The target is a type II toxin-antitoxin system RelE/ParE family toxin from Alphaproteobacteria.

Target sequence: MKPYRVRYRPQAEADLDAIHDWLANVASTSRADAYVDQIIAHCDSFADLPHRGTMRDDLAPGLRTTPWRKRLTIGFRVFEEVREVAVVFIAWRGRNIDDIAELD

Starting nanobody, numbered sequentially along its chain: QVQLQESGGGLVQPGGSLRLSCAASGSINYLSSVGWYRQAPGKQREPVAISKRRNIIEYAEPVKGRFTISRDNAQNKVYLQMNSLKPEDTAVYYCWLKNGLRDEESWGQGTQVTVSS

All structures and binding effects described here were computed, not measured.

Trial 1, N99M/L101Y/R102T in the binder's CDR3, ranked worse than the starting design, which remained the baseline. N99 had donated a hydrogen bond to target E13, R102 had formed a salt bridge with the same glutamate, and L101 had rested against target Y8, E13 and I40. The variant had no reliable pose, but methionine cannot donate that bond and threonine carries no charge, so poorer pairing with E13 was a plausible cost.

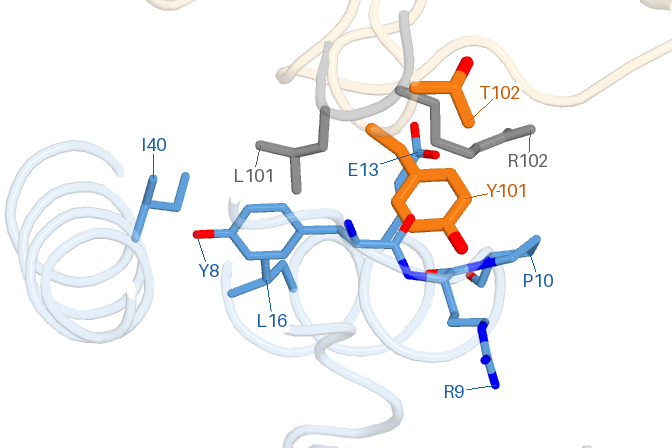
L101Y/R102T laid onto the earlier pose near target Y8, P10, E13 and I40, with old side chains gray, new ones orange and target residues blue. Each close-up shows one of several predicted models, with close polar atoms joined by dashes; a bond that most other predictions lack is treated as absent in the text.

Trial 2, N29S/Y30H in CDR1, was predicted to bind better. N29 had simply leaned on target D17, whereas S29 hydrogen-bonded to it and touched target E13. Y30 had reached target H20, D33, V36 and D37. The smaller H30 kept the H20 contact and hydrogen-bonded to D17, partly through backbone. Concentrating polar bonds on this aspartate may have outweighed the lost contacts, including that of binder R102 with target P10. Both substitutions entered the baseline.

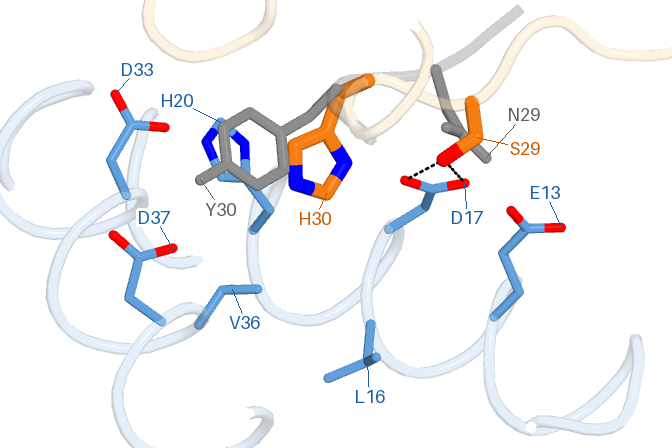
N29S/Y30H with target E13, D17, H20, D33, V36 and D37.

In trial 3, S29Y/H30T/R53Y ranked far worse than that baseline. It replaced the side chains bonded to target D17, along with the CDR2 arginine that had formed a salt bridge with target D37. Tyrosine cannot supply that arginine's charge, so both acidic sites probably suffered, although the new complex was too uncertain to show this.

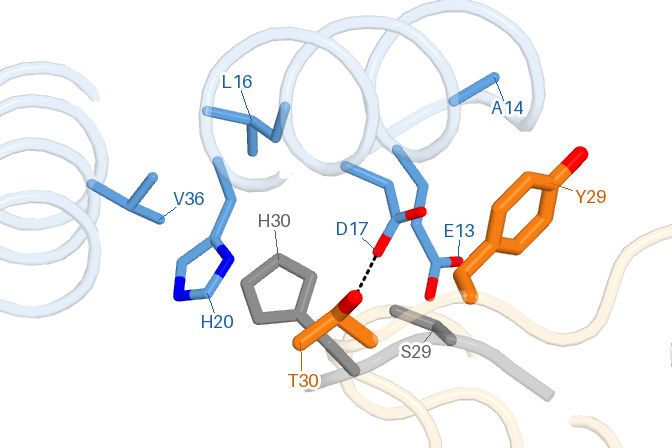
S29Y/H30T beside target E13, D17 and H20.

Trial 4, S29F/R54H, was computed to be unfavorable. In the baseline, S29 bonded to target D17, while R54 in CDR2 lay against target D33 and paired with D37. No dependable pose emerged for the variant. Phenylalanine lacks a hydroxyl, and histidine is shorter than arginine and mostly neutral, so either could have weakened a polar interaction.

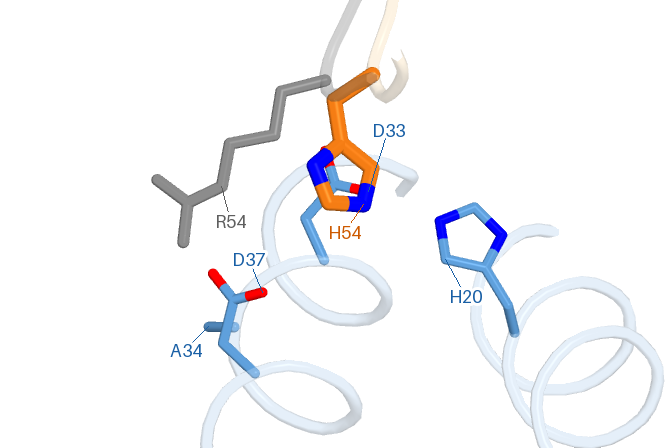
R54H laid onto the earlier pose, near target H20, D33 and D37.

The substitutions of trial 5, N55G/N99D, were expected to hurt. Binder N55 had only grazed target T29, whereas N99 had hydrogen-bonded to target E13. Aspartate keeps the shape of asparagine but turns a donor into a negative charge, which would probably repel the glutamate. The variant's contacts were unresolved, and a looser CDR2 caused by the glycine could also have contributed.

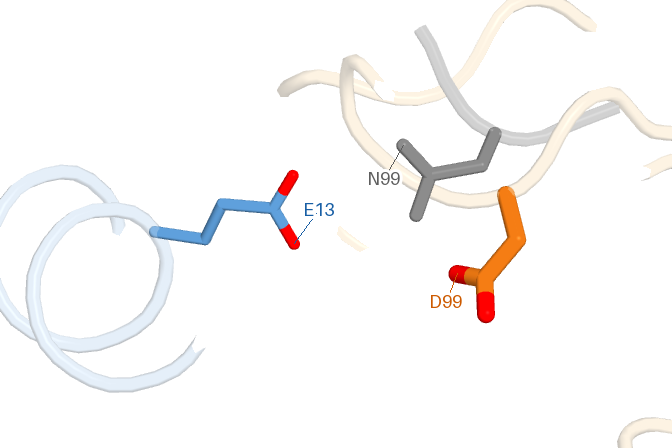
N99D next to target E13.

Trial 6, H30L/L31N/R54K, ranked worse. Leucine could not reproduce the side-chain hydrogen bond from H30 to target D17, and asparagine offered less nonpolar surface where L31 had touched target I40. Lysine preserved the charge of R54 but not its broad, hydrogen-bonding guanidinium group. With no trustworthy pose, these possible costs could not be separated.

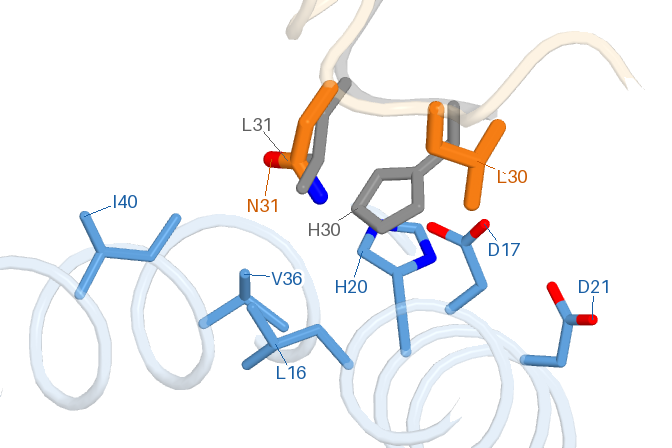
H30L/L31N among target D17, H20, D21 and I40.

For trial 7, S29H/L31R/L101K, the prediction was much worse binding. Both binder leucines had contacted target I40, and S29 had bonded to target D17. The variant could not be placed with confidence. Positive charge can look attractive against so acidic a surface, but here it may have been costly to bury beside an isoleucine.

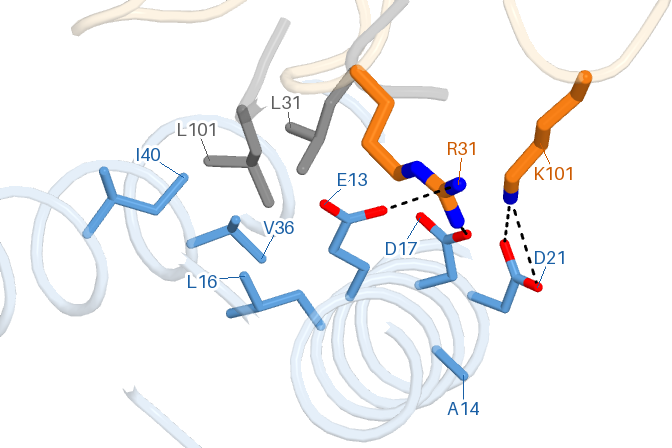
L31R/L101K with target E13, L16, D17 and I40.

Trial 8, the single substitution L31E, ranked far better and became the baseline. Like the leucine, E31 lay against target I40, but it also brought a negative charge close to target D17 and D37, which would normally be unfavorable. Its own contacts therefore did not explain the gain. Elsewhere, binder H30 exchanged its side-chain bond to target D17 for one to D21, R54 gained a salt bridge with target D33, and R102 regained contact with target P10. The benefit may have come indirectly, through this resettling of the interface.

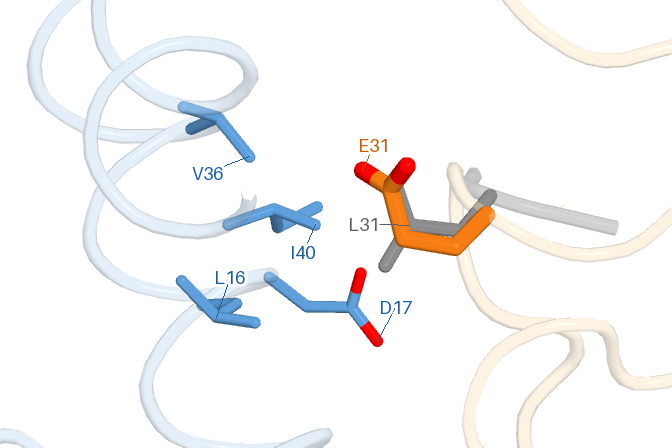
L31E with target L16, D17, V36 and I40.

Trial 9, K98Y/N99H/D103Y in CDR3, was computed to be favorable. Position 98 made no lasting contact before or after, and H99 preserved the hydrogen bond to target E13. D103 had lacked a steady partner, but Y103 lay against R5 and R7 on a target strand, and aromatic rings suit the flat faces of arginines. Binder L101 also gained a backbone-to-backbone hydrogen bond with target Y8 and lost contact with E13, while R102 left Y8 and settled against E13. Closer engagement of the strand may explain the gain, though no substitution was tested alone. All three were carried forward.

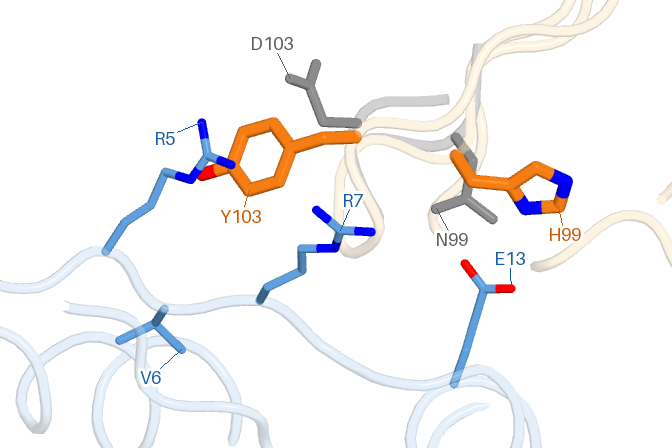
N99H/D103Y with target R5, V6, R7 and E13.

Against this new baseline, S29D/R54S/H99Q in trial 10 was predicted to bind far worse. Its geometry remained uncertain, but the chemistry suggested reasons. Aspartate put a negative charge where S29 had bonded to target D17, and serine could not replace the salt bridges from R54 to target D33 and D37. Glutamine could in principle still have bonded to target E13, as H99 had.

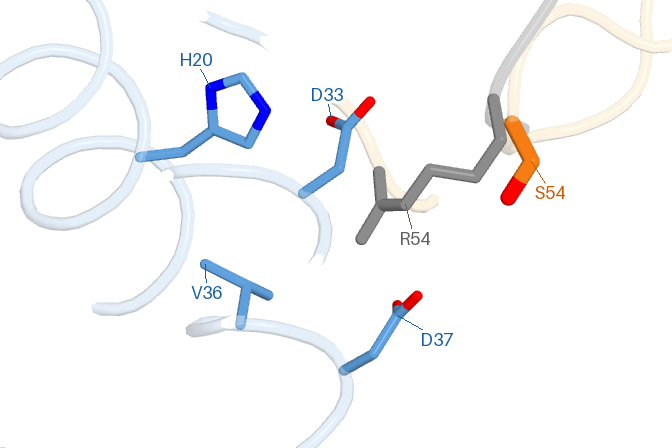
R54S overlaid on the earlier pose, with target H20, D33, V36 and D37.

Trial 11, R53S/R54S, was computed to be strongly unfavorable. Both CDR2 arginines had paired with target D37, and R54 with D33 as well. Short, neutral serines offered neither the reach nor the charge, and no convincing pose was found. Since nothing else changed, this trial pointed to the importance of the arginine pair, without showing which member mattered more.

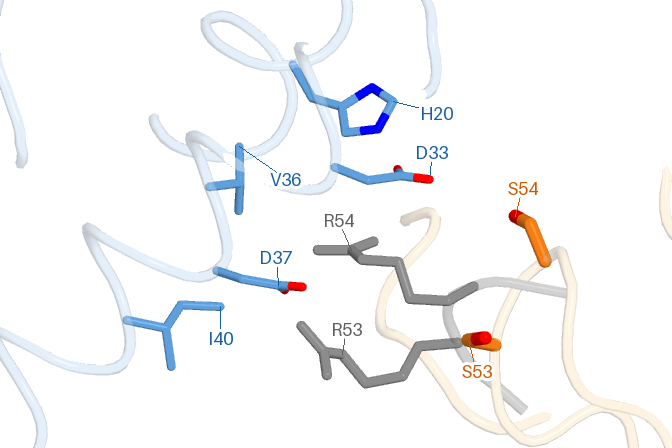
R53S/R54S placed on the earlier pose, near target D33, D37 and I40.

Trial 12, S29I/L101V/R102P, ranked far worse. Isoleucine removed the hydroxyl that had bonded to target D17, valine shortened the side chain touching target Y8 and I40, and proline removed the charge paired with target E13. Proline might also have distorted the neighboring backbone bond between binder L101 and target Y8, but the modelled complex was too doubtful to tell.

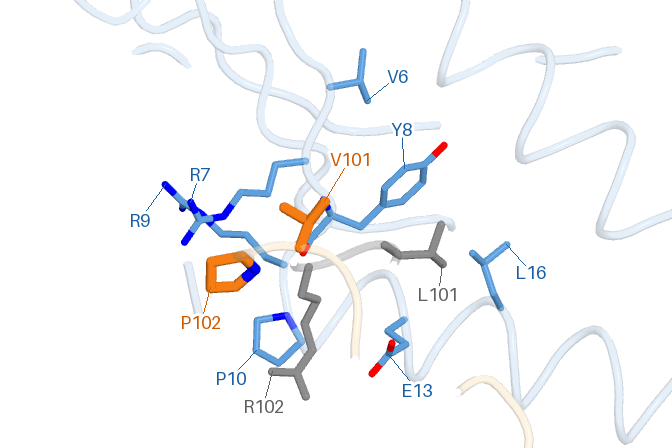
L101V/R102P laid onto the earlier pose, beside target Y8, P10 and E13.

S29L/R54K/L101Y, in trial 13, was expected to hurt greatly. Leucine could not hydrogen-bond to target D17 as S29 had, and lysine may have spanned target D33 and D37 less well than arginine. Tyrosine may have been too bulky for the place L101 occupied against target Y8 and I40. No reliable structure was available to distinguish these explanations.

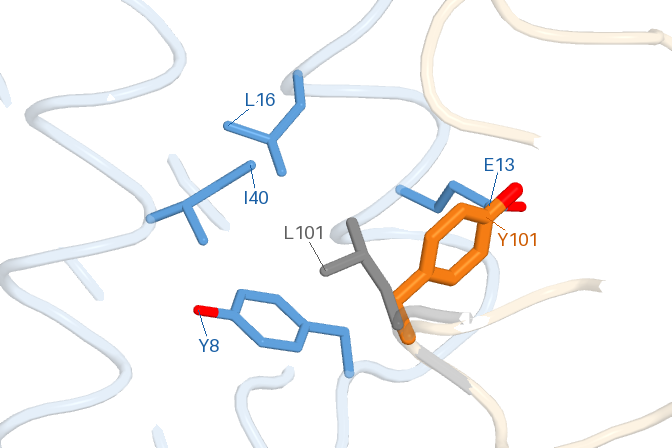
L101Y overlaid on the earlier pose, with target Y8, E13, L16 and I40.

Trial 14, L101F/R102D, was predicted to bind much worse. R102 had rested against target P10 and formed a salt bridge with E13, so reversing its charge probably turned attraction into repulsion. Phenylalanine kept position 101 hydrophobic but changed its size and shape beside target Y8 and I40. The variant's own contacts could not be established.

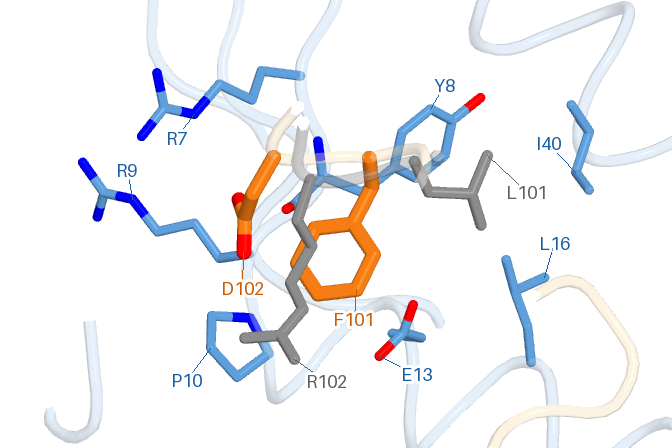
L101F/R102D placed on the earlier pose, near target Y8, P10, E13 and I40.

In trial 15, R54Q/R102Y ranked far worse. The binder adopted a different pose, in which Q54 had no steady partner in place of the salt bridges to target D33 and D37. Y102 still touched target P10 and made a backbone hydrogen bond to target R9, but the salt bridge with E13 was gone. The new bond apparently did not compensate for losing charge pairs in both loops.

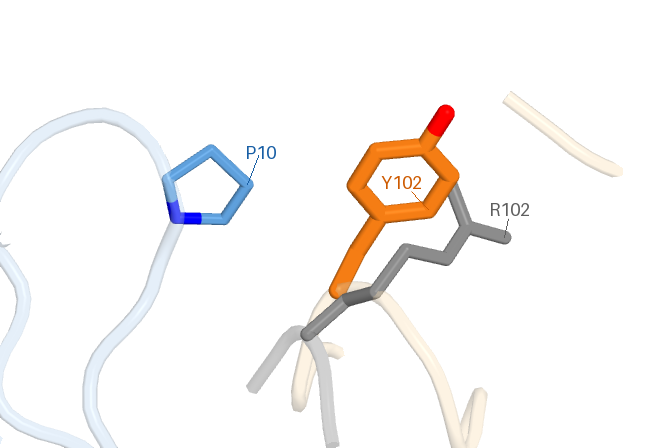
R102Y beside target P10, with the old binder laid onto the new pose.

Trial 16, R54Q/Y103R, was computed to be highly unfavorable. Glutamine again removed the charge facing target D33 and D37, while arginine put a positive charge where Y103 had met target R5 and R7. Lost attraction and added repulsion were both plausible, although the variant had no well-defined pose.

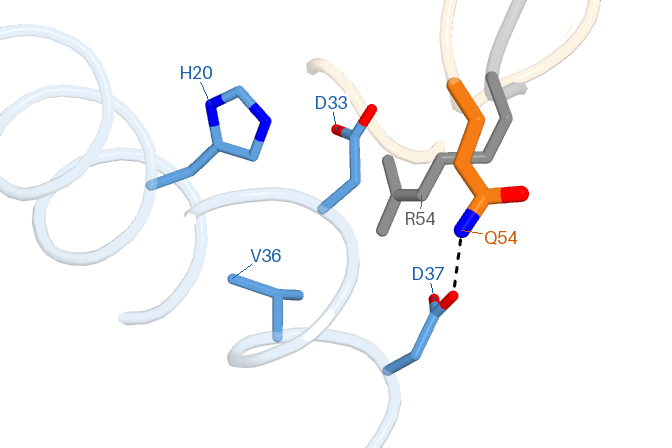
R54Q with target H20, D33, V36 and D37.

Trial 17, I57L in CDR2, ranked about the same as the baseline and was not kept. Neither side chain made lasting contact with the target, so exchanging one similar hydrophobic residue for another probably left the interface undisturbed.

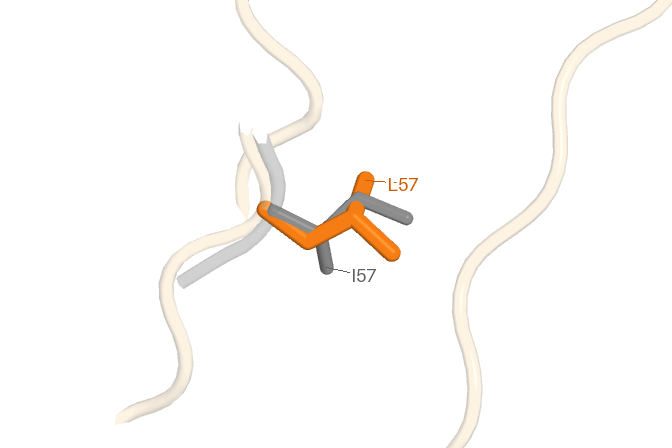
I57L, with no target residue close enough to be drawn.

The best design overall came from trial 9 and carried N29S/Y30H/L31E/K98Y/N99H/D103Y. It ranked far better than the starting nanobody, and its interface was predicted with confidence.

Final sequence: QVQLQESGGGLVQPGGSLRLSCAASGSISHESSVGWYRQAPGKQREPVAISKRRNIIEYAEPVKGRFTISRDNAQNKVYLQMNSLKPEDTAVYYCWLYHGLRYEESWGQGTQVTVSS

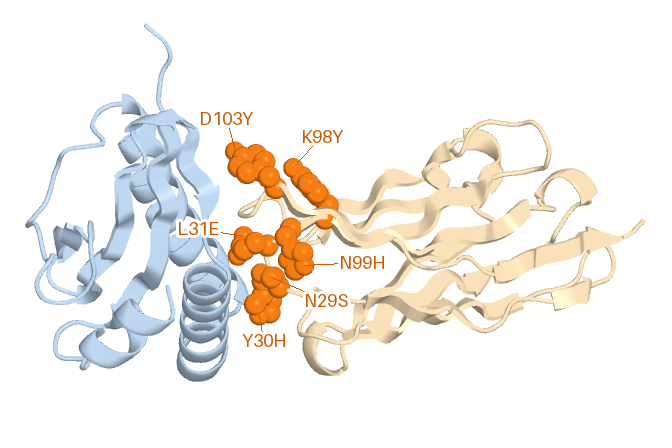
The whole final complex, with the target pale blue, the binder pale orange and side chains that differ from the start as orange spheres.

Taken together, the predictions favored a binder that met the target's acidic helical surface with hydrogen-bond donors and well-placed arginines. In CDR1, that meant a small hydroxyl at 29 and histidine at 30, facing target D17 and D21. In CDR2, it meant arginines at 53 and 54 for target D37 and D33. In CDR3, it meant a donor at 99 and arginine at 102 for target E13. Along the target's strand, the favored design used leucine at 101 against Y8 and nearby I40, with a backbone bond to Y8, and tyrosine at 103 against R5 and R7. Glutamate at binder position 31 was the only gain traced to one substitution, though its mechanism stayed unclear.

The predictions disfavored designs that gave up the interface arginines, put bulky or acidic residues at 29, replaced L101, or placed an acid at 99 or 102. Those warnings all came from combined substitutions, so they are firmer as a pattern than as rules for any single position.